# A minibinder against a Microbulbifer Tox-PL domain

The surface this binder covers is largely helical, with exposed aromatic side chains bordered by charged and polar ones. It belongs to a Tox-PL domain-containing protein from Microbulbifer. Every structure and binding effect described here is a computed prediction, not a measurement.

Target sequence: MSTYLVRAEWAIDHVKNTVRIKAGNRAEGINRRQDERVGTNDWITRGRKFARQQFAQRNLQPGLGEADIRAQVAAFSKCGNCTEQSALAFEYLRGRGERGLAWMGLPDQDHMFVVMGLHTQPRDNAFFSIGGGTPQGWGPNAVVCDPWYHEWFLVRDDWNRKIRHILNESGGALLPDGTWCKIQCRAYV

Starting binder, 67 residues: MDEELRREFDEILENVRSGLPAREAMEEFDEFLEEFRRRSARMKNPELIDEFFELMFQFRRELREAQ

In silico complex, binder last:
Amino acid sequence: MSTYLVRAEWAIDHVKNTVRIKAGNRAEGINRRQDERVGTNDWITRGRKFARQQFAQRNLQPGLGEADIRAQVAAFSKCGNCTEQSALAFEYLRGRGERGLAWMGLPDQDHMFVVMGLHTQPRDNAFFSIGGGTPQGWGPNAVVCDPWYHEWFLVRDDWNRKIRHILNESGGALLPDGTWCKIQCRAYV
Amino acid sequence: MDEELRREFDEILENVRSGLPAREAMEEFDEFLEEFRRRSARMKNPELIDEFFELMFQFRRELREAQ
């Protein structure tokens, strides 16, 4: 049994039950009492603006510094979408000493998640094809940790099925088999 | 931010500077943030959120320096 699956579950539990983050693109963040002038999406938008300002002021490292700032902002505002939730999961695992850990993005599908159990750093920019198998170089123990979808899975067993499901549900167009998708390693430790 | 919230924040910073342990300081700040969020939900001006994040980072900096 993969201990990466257990730790991925711990990270998701941290995001959902310790931080208790509200997503702005789900019912808990869209619905608003009539007397509320400031809602979940206002917090997310302003938090992202603040994070950009911190990068400019502090010359932070784009990858690891970005994950750190976005996780801090989200932990205090308790509001965040896939970017913030994956940053929280990434920083939780990093803080526990996890290595072989990447903060991954699908920029054309506006989605982000964490990958664990990597033996080497993934390419900063790579591609995979829908139905074409697992990304090259991730190794046999790679685990996806996706707090926004509430999913964690062993890549070698479930990548084709689960990534197609994630991509279709993140609001992108249906992607037929053979479609090439960009994938980015935004941070790695 | 109103004067009452400013006083509460300033008290938290004074406690941090006086050696309040990190765990307890975080608890006080979390309570302050919950109150700030509650009041801001009724305010006209979402720009108060920008002030919130400035206070958050000032608090984190002060806590780090006091440790």

The binder's second and third helices lie across the target's Trp43, Phe50 and Phe76, with the target's Arg46 alongside. Each step swaps residues in the current lead, the best design so far, which at first is the starting binder.

## Around the target's aromatic rings

Step 1, Leu33→Tyr with Asp50→Phe, ranks far worse. In the lead, binder Leu33 rests against target Phe76 and binder Asp50 forms a salt bridge with target Arg46. The variant cannot be placed reliably on the target. Phenylalanine cannot supply that charge pair, though either swap may be responsible.

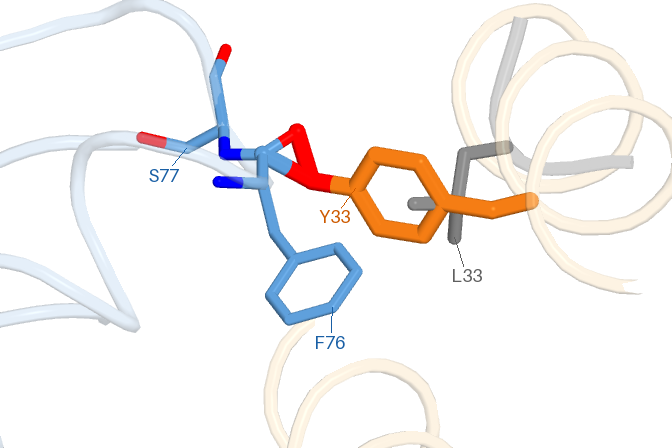
Leu33→Tyr near target Phe76 and Ser77, with the old side chain gray, the new one orange and target residues blue. The close-ups each come from a single predicted structure, whose polar contacts are dashed; the text follows the consensus of the predictions, so the two can differ.

Predicted affinity decreases in step 2, which combines Glu54→Met, Met56→Tyr and Phe57→Val. Binder Tyr56 gains a hydrogen bond to target Gln72, but Met54 lacks the glutamate's contact with target Phe50. Binder Phe57 reaches target Phe50, Gln54, Arg58 and Ile69, whereas valine keeps only Phe50. The lost packing may outweigh the new bond.

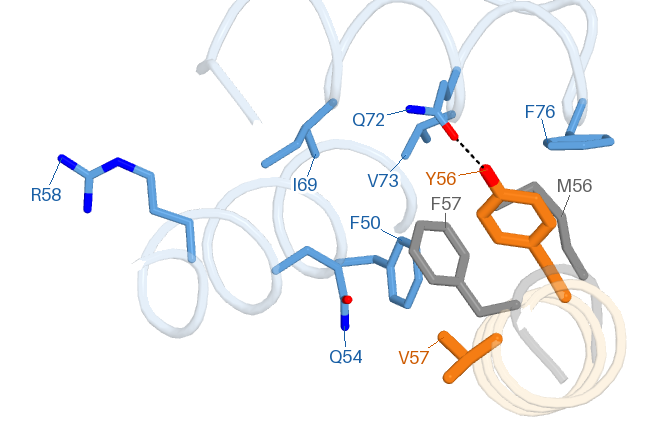
Met56→Tyr and Phe57→Val with target Phe50, Gln54, Gln72 and Phe76.

With Asp30→Glu and Phe36→Trp, step 3 is predicted to bind worse. Neither acid at binder position 30 holds a steady contact. Binder Phe36 lies against target Trp43 and the tryptophan does not, suggesting that the larger ring fits poorly.

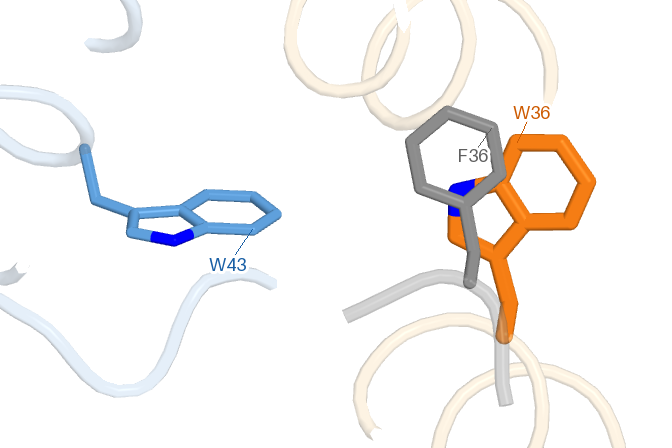
Phe36→Trp beside target Trp43.

Step 4 makes Phe57→Leu and Arg60→Gln, and predicted binding is improved. Binder Leu57 keeps target Phe50 and Gln54 while giving up Arg58 and Ile69. Binder Gln60 stays against target Phe76, as the arginine does, and adds a hydrogen bond to target Gln72, a natural pairing of amides. That bond may help, though the swaps are not separated. Both enter the current lead.

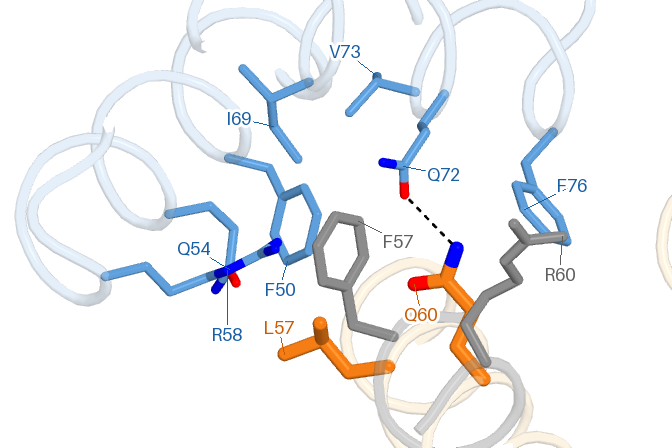
Phe57→Leu and Arg60→Gln with target Phe50, Gln54, Gln72 and Phe76.

Leu33→Phe and Asp50→Trp, in step 5, rank far worse. The lead's Leu33 now nestles among target Trp43, Ser77 and Lys78, and its Asp50 still pairs with target Arg46. As in step 1, rings at both positions leave the binder's placement uncertain, with crowding and the missing charge both plausible causes.

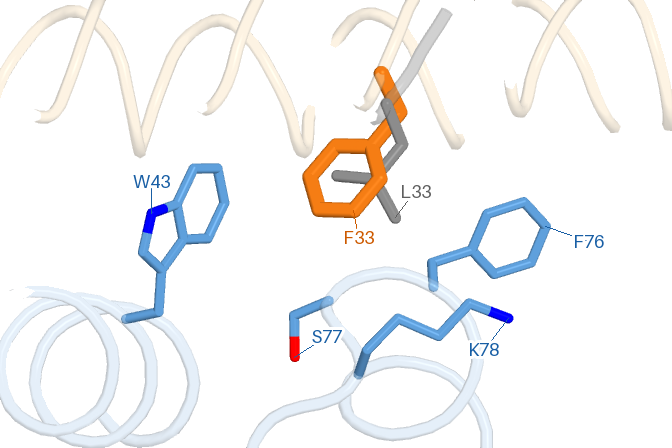
Leu33→Phe among target Trp43, Phe76, Ser77 and Lys78.

In step 6, Phe29→His, Ala41→Leu and Leu57→Phe sharply decrease predicted affinity. Binder His29 still meets target Phe76, but with a more polar ring, and Leu41 only grazes the target. The restored Phe57 adds contacts with target Ile69 and Phe76, while binder Met26 leaves that Phe76 and binder Gln60 loses its hydrogen bond. Wider contact at one position can accompany losses at others.

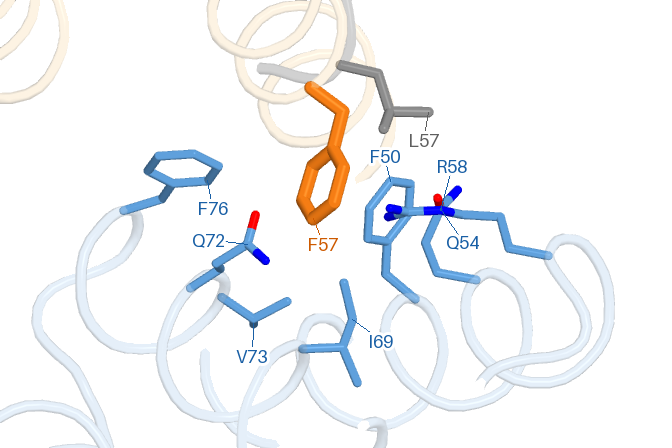
Leu57→Phe with target Phe50, Gln54, Ile69 and Phe76.

Step 7 pairs Phe53→Tyr with Gln60→Ala and ranks worse. Binder Tyr53 keeps the phenylalanine's place among target Trp43, Arg46, Gly47, Phe50, Val73 and Ser77, adding a hydrogen bond to the Trp43 backbone. Binder Ala60 loses both target Gln72 and Phe76. The cost may come from that loss or from burying a hydroxyl.

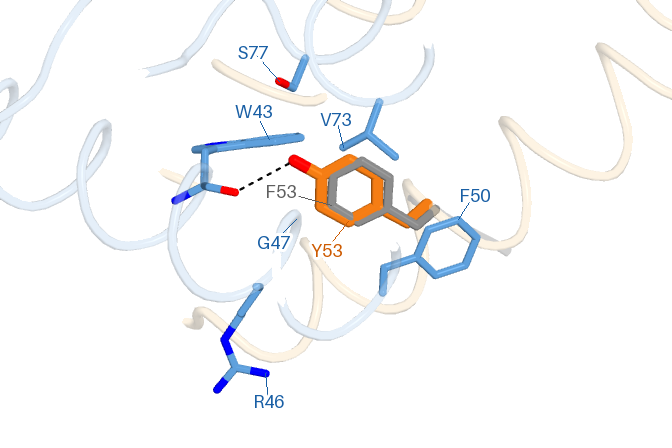
Phe53→Tyr amid target Trp43, Arg46, Gly47, Phe50, Val73 and Ser77.

Predicted binding is essentially unchanged by Met26→Leu and Glu54→Asp in step 8. Either hydrophobic residue at binder position 26 covers target Phe76, and either acid at 54 just brushes target Phe50. These conservative swaps appear tolerated but are not kept.

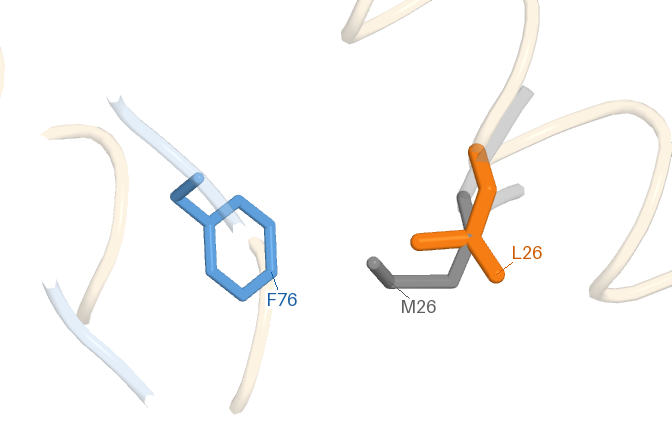
Met26→Leu beside target Phe76.

## The Arg46 and Trp43 side of the target

Step 9, Glu47→Asp with Asp50→Tyr, is predicted to bind far worse. The lead's Glu47 has only a glancing contact with target Arg46, while its Asp50 makes the salt bridge. The variant has no dependable bound position. Every aromatic swap at binder position 50 shares this result, which points to the aspartate, although it is never changed alone.

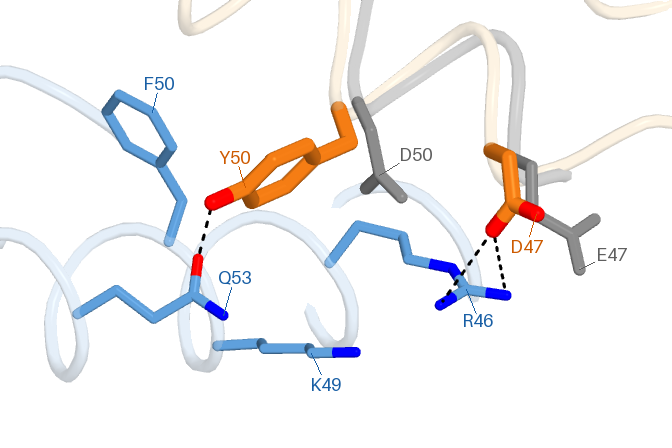
Asp50→Tyr and Glu47→Asp near target Arg46, Lys49 and Phe50.

Ser40→Val, Pro46→Leu and Glu47→Asp increase predicted affinity in step 10. Binder Val40, like the serine, only skims target Trp43. Binder Leu46 settles against target Asp42, which the proline hardly reaches, and binder Asp47 joins Asp50 in salt-bridging target Arg46. Binder Asp30 also comes to rest on target Lys78. All three swaps join the current lead. Since Asp47 is present here too, Tyr50 is the likelier cause of step 9's drop.

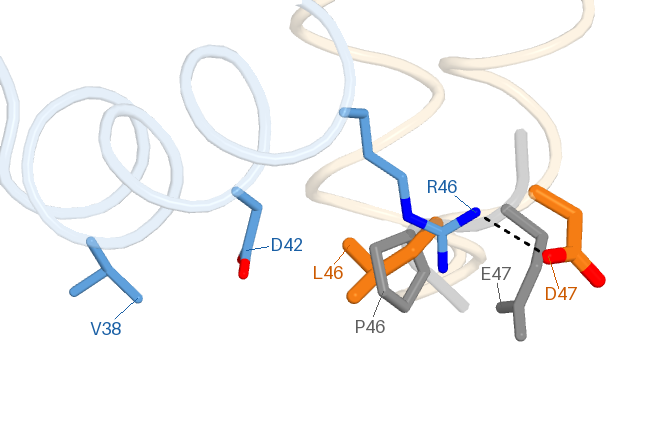
Pro46→Leu and Glu47→Asp with target Val38, Asp42 and Arg46.

Predicted binding is reduced in step 11 by Val40→Phe and Leu57→Val. Binder Phe40 makes fuller contact with target Trp43 and Val57 still meets target Phe50, but binder Asp30 loses target Lys78. The contacts give no clear cause, though valine at 57 also accompanies the decline in step 2.

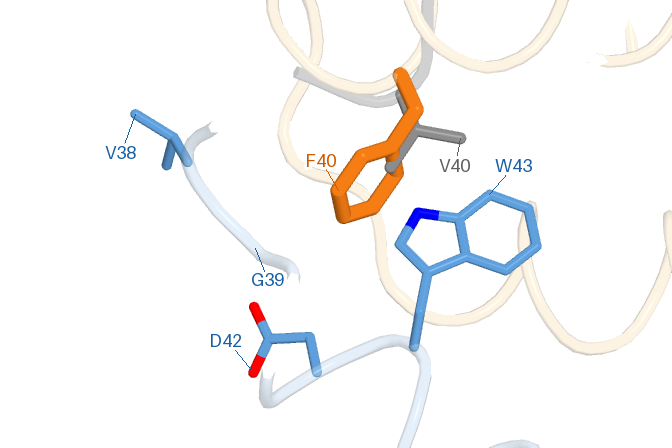
Val40→Phe near target Val38, Asp42 and Trp43.

Step 12 introduces Phe36→Val and Glu62→Val, and ranks better. Binder Val36 retains the phenylalanine's contact with target Trp43, so that contact does not require a ring. Binder position 62 has no steady target contact before or after, and the contacts leave the gain unexplained. Both valines carry forward in the current lead.

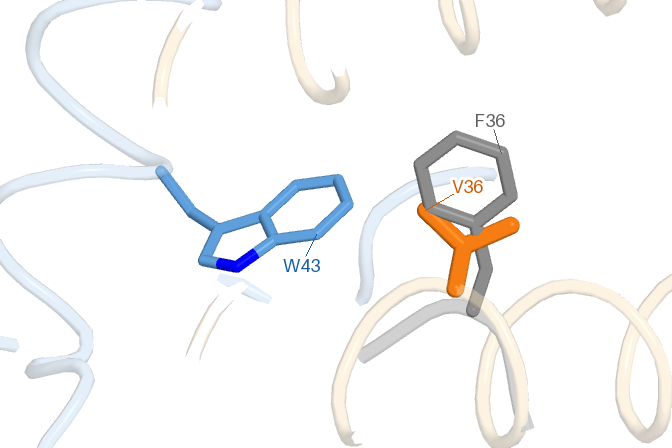
Phe36→Val beside target Trp43.

With Leu33→Met and Leu46→Phe, step 13 ranks far worse. Binder Met33 keeps target Trp43 and Ser77 but loses Lys78. Binder Phe46 keeps target Asp42 and adds packing and a backbone hydrogen bond with target Arg46. These modest shifts do not explain so large a drop, though leucine may simply fit one or both sites better.

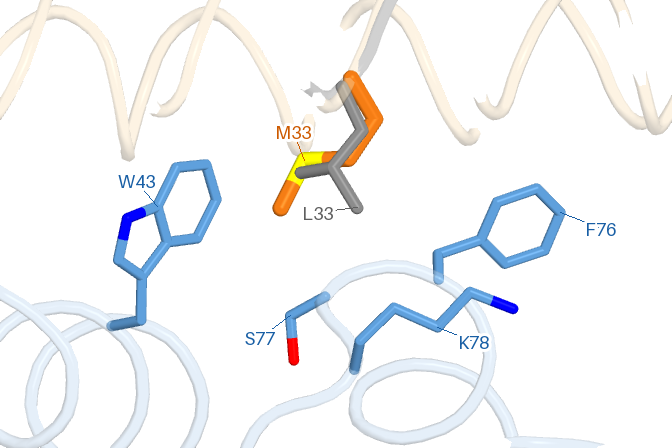
Leu33→Met among target Trp43, Phe76, Ser77 and Lys78.

## The third helix across the target face

Predicted affinity decreases greatly in step 14, with Asp47→Tyr and Met56→Phe. Binder Tyr47 forfeits the salt bridge to target Arg46. Binder Phe56 keeps target Phe76 but trades Val73 for Phe50 and Gln72. Binder Leu33 and Val36 both lose target Trp43, suggesting that the second helix shifts as well.

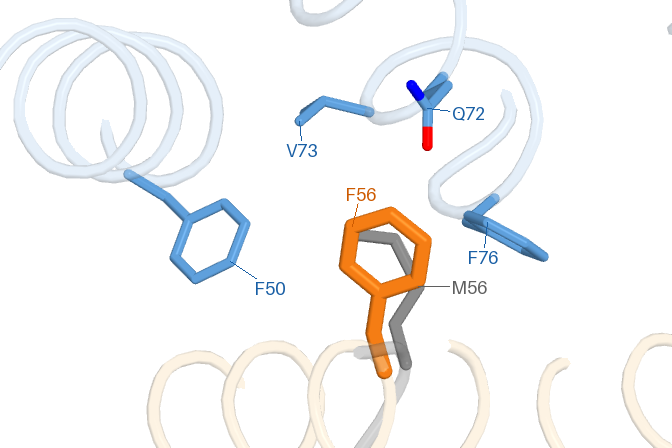
Met56→Phe with target Phe50, Gln72, Val73 and Phe76.

Step 15, Phe52→Ile with Leu57→Arg, is predicted to bind much worse. Binder Ile52 still spans target Trp43 and Phe76. Binder Arg57 keeps target Phe50, loses Gln54 and hydrogen-bonds to target Gln57. Meanwhile, binder Met26 loses target Phe76, and binder Leu33 loses target Trp43 and Ser77. New polar contacts seem a poor exchange for that packing.

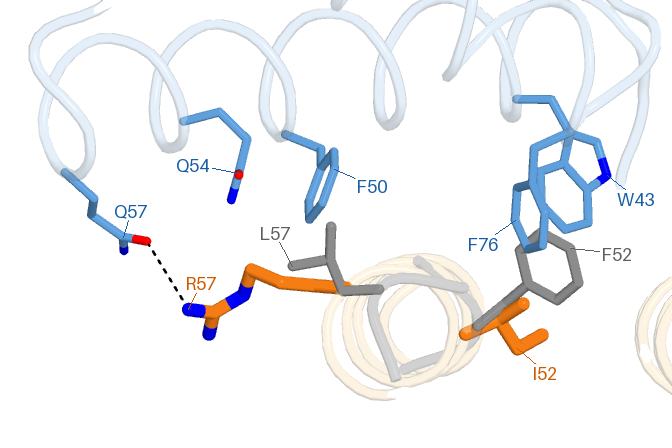
Leu57→Arg and Phe52→Ile with target Trp43, Phe50, Gln57 and Phe76.

Ile49→Thr and Glu54→Ala strongly reduce predicted binding in step 16. Binder Ile49 lies against target Asp42, Trp43 and Arg46, and the smaller, polar threonine loses Asp42. Binder Ala54 has less contact with target Phe50 than the glutamate. Since a shorter side chain at 54 is tolerated in step 8, Thr49 is the likelier cause.

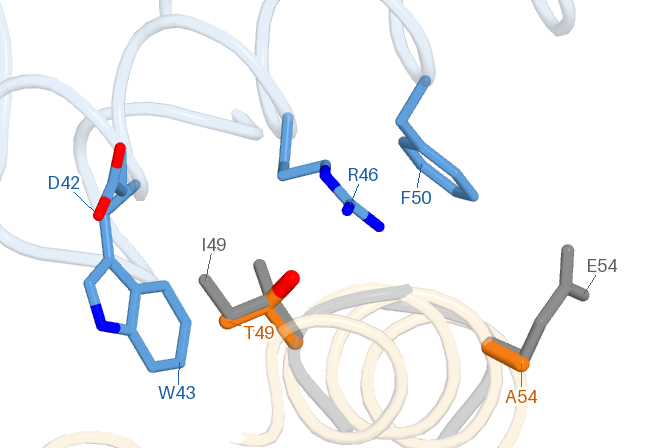
Ile49→Thr and Glu54→Ala with target Asp42, Trp43, Arg46 and Phe50.

## The interface as a whole

The best design comes from step 12. It carries Phe36→Val, Ser40→Val, Pro46→Leu, Glu47→Asp, Phe57→Leu, Arg60→Gln and Glu62→Val, and ranks far better than the start, with a confidently predicted interface.

Final binder: MDEELRREFDEILENVRSGLPAREAMEEFDEFLEEVRRRVARMKNLDLIDEFFELMLQFQRVLREAQ

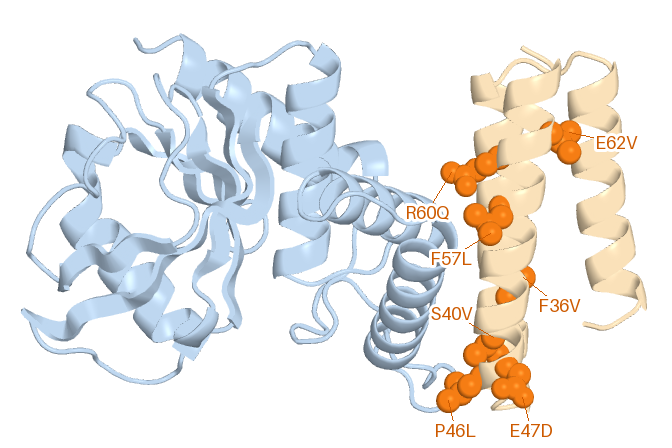
The whole final complex, target pale blue and binder pale orange, with side chains that differ from the start as orange spheres.

The predictions favor hydrophobic cover for the target's rings. Binder Phe53 sits centrally between target Trp43 and Phe50, and binder Phe52 spans Trp43 and Phe76. Binder Leu33, Val36 and Ile49 surround target Trp43, binder Met26, Phe29, Met56 and Phe59 cover target Phe76, and binder Leu57 meets target Phe50.

At the rim, they favor binder Asp47 and Asp50 for target Arg46, binder Asp30 for target Lys78, binder Leu46 against target Asp42, and binder Gln60 for target Gln72.

They disfavor designs with rings at binder positions 33, 47, 50 or 56, tryptophan at 36, threonine at 49, or valine or arginine at 57. Because swaps come in groups, these preferences are inferences. Overall, the predictions favor keeping the aromatic core and pairing the rim's charges over adding bulk.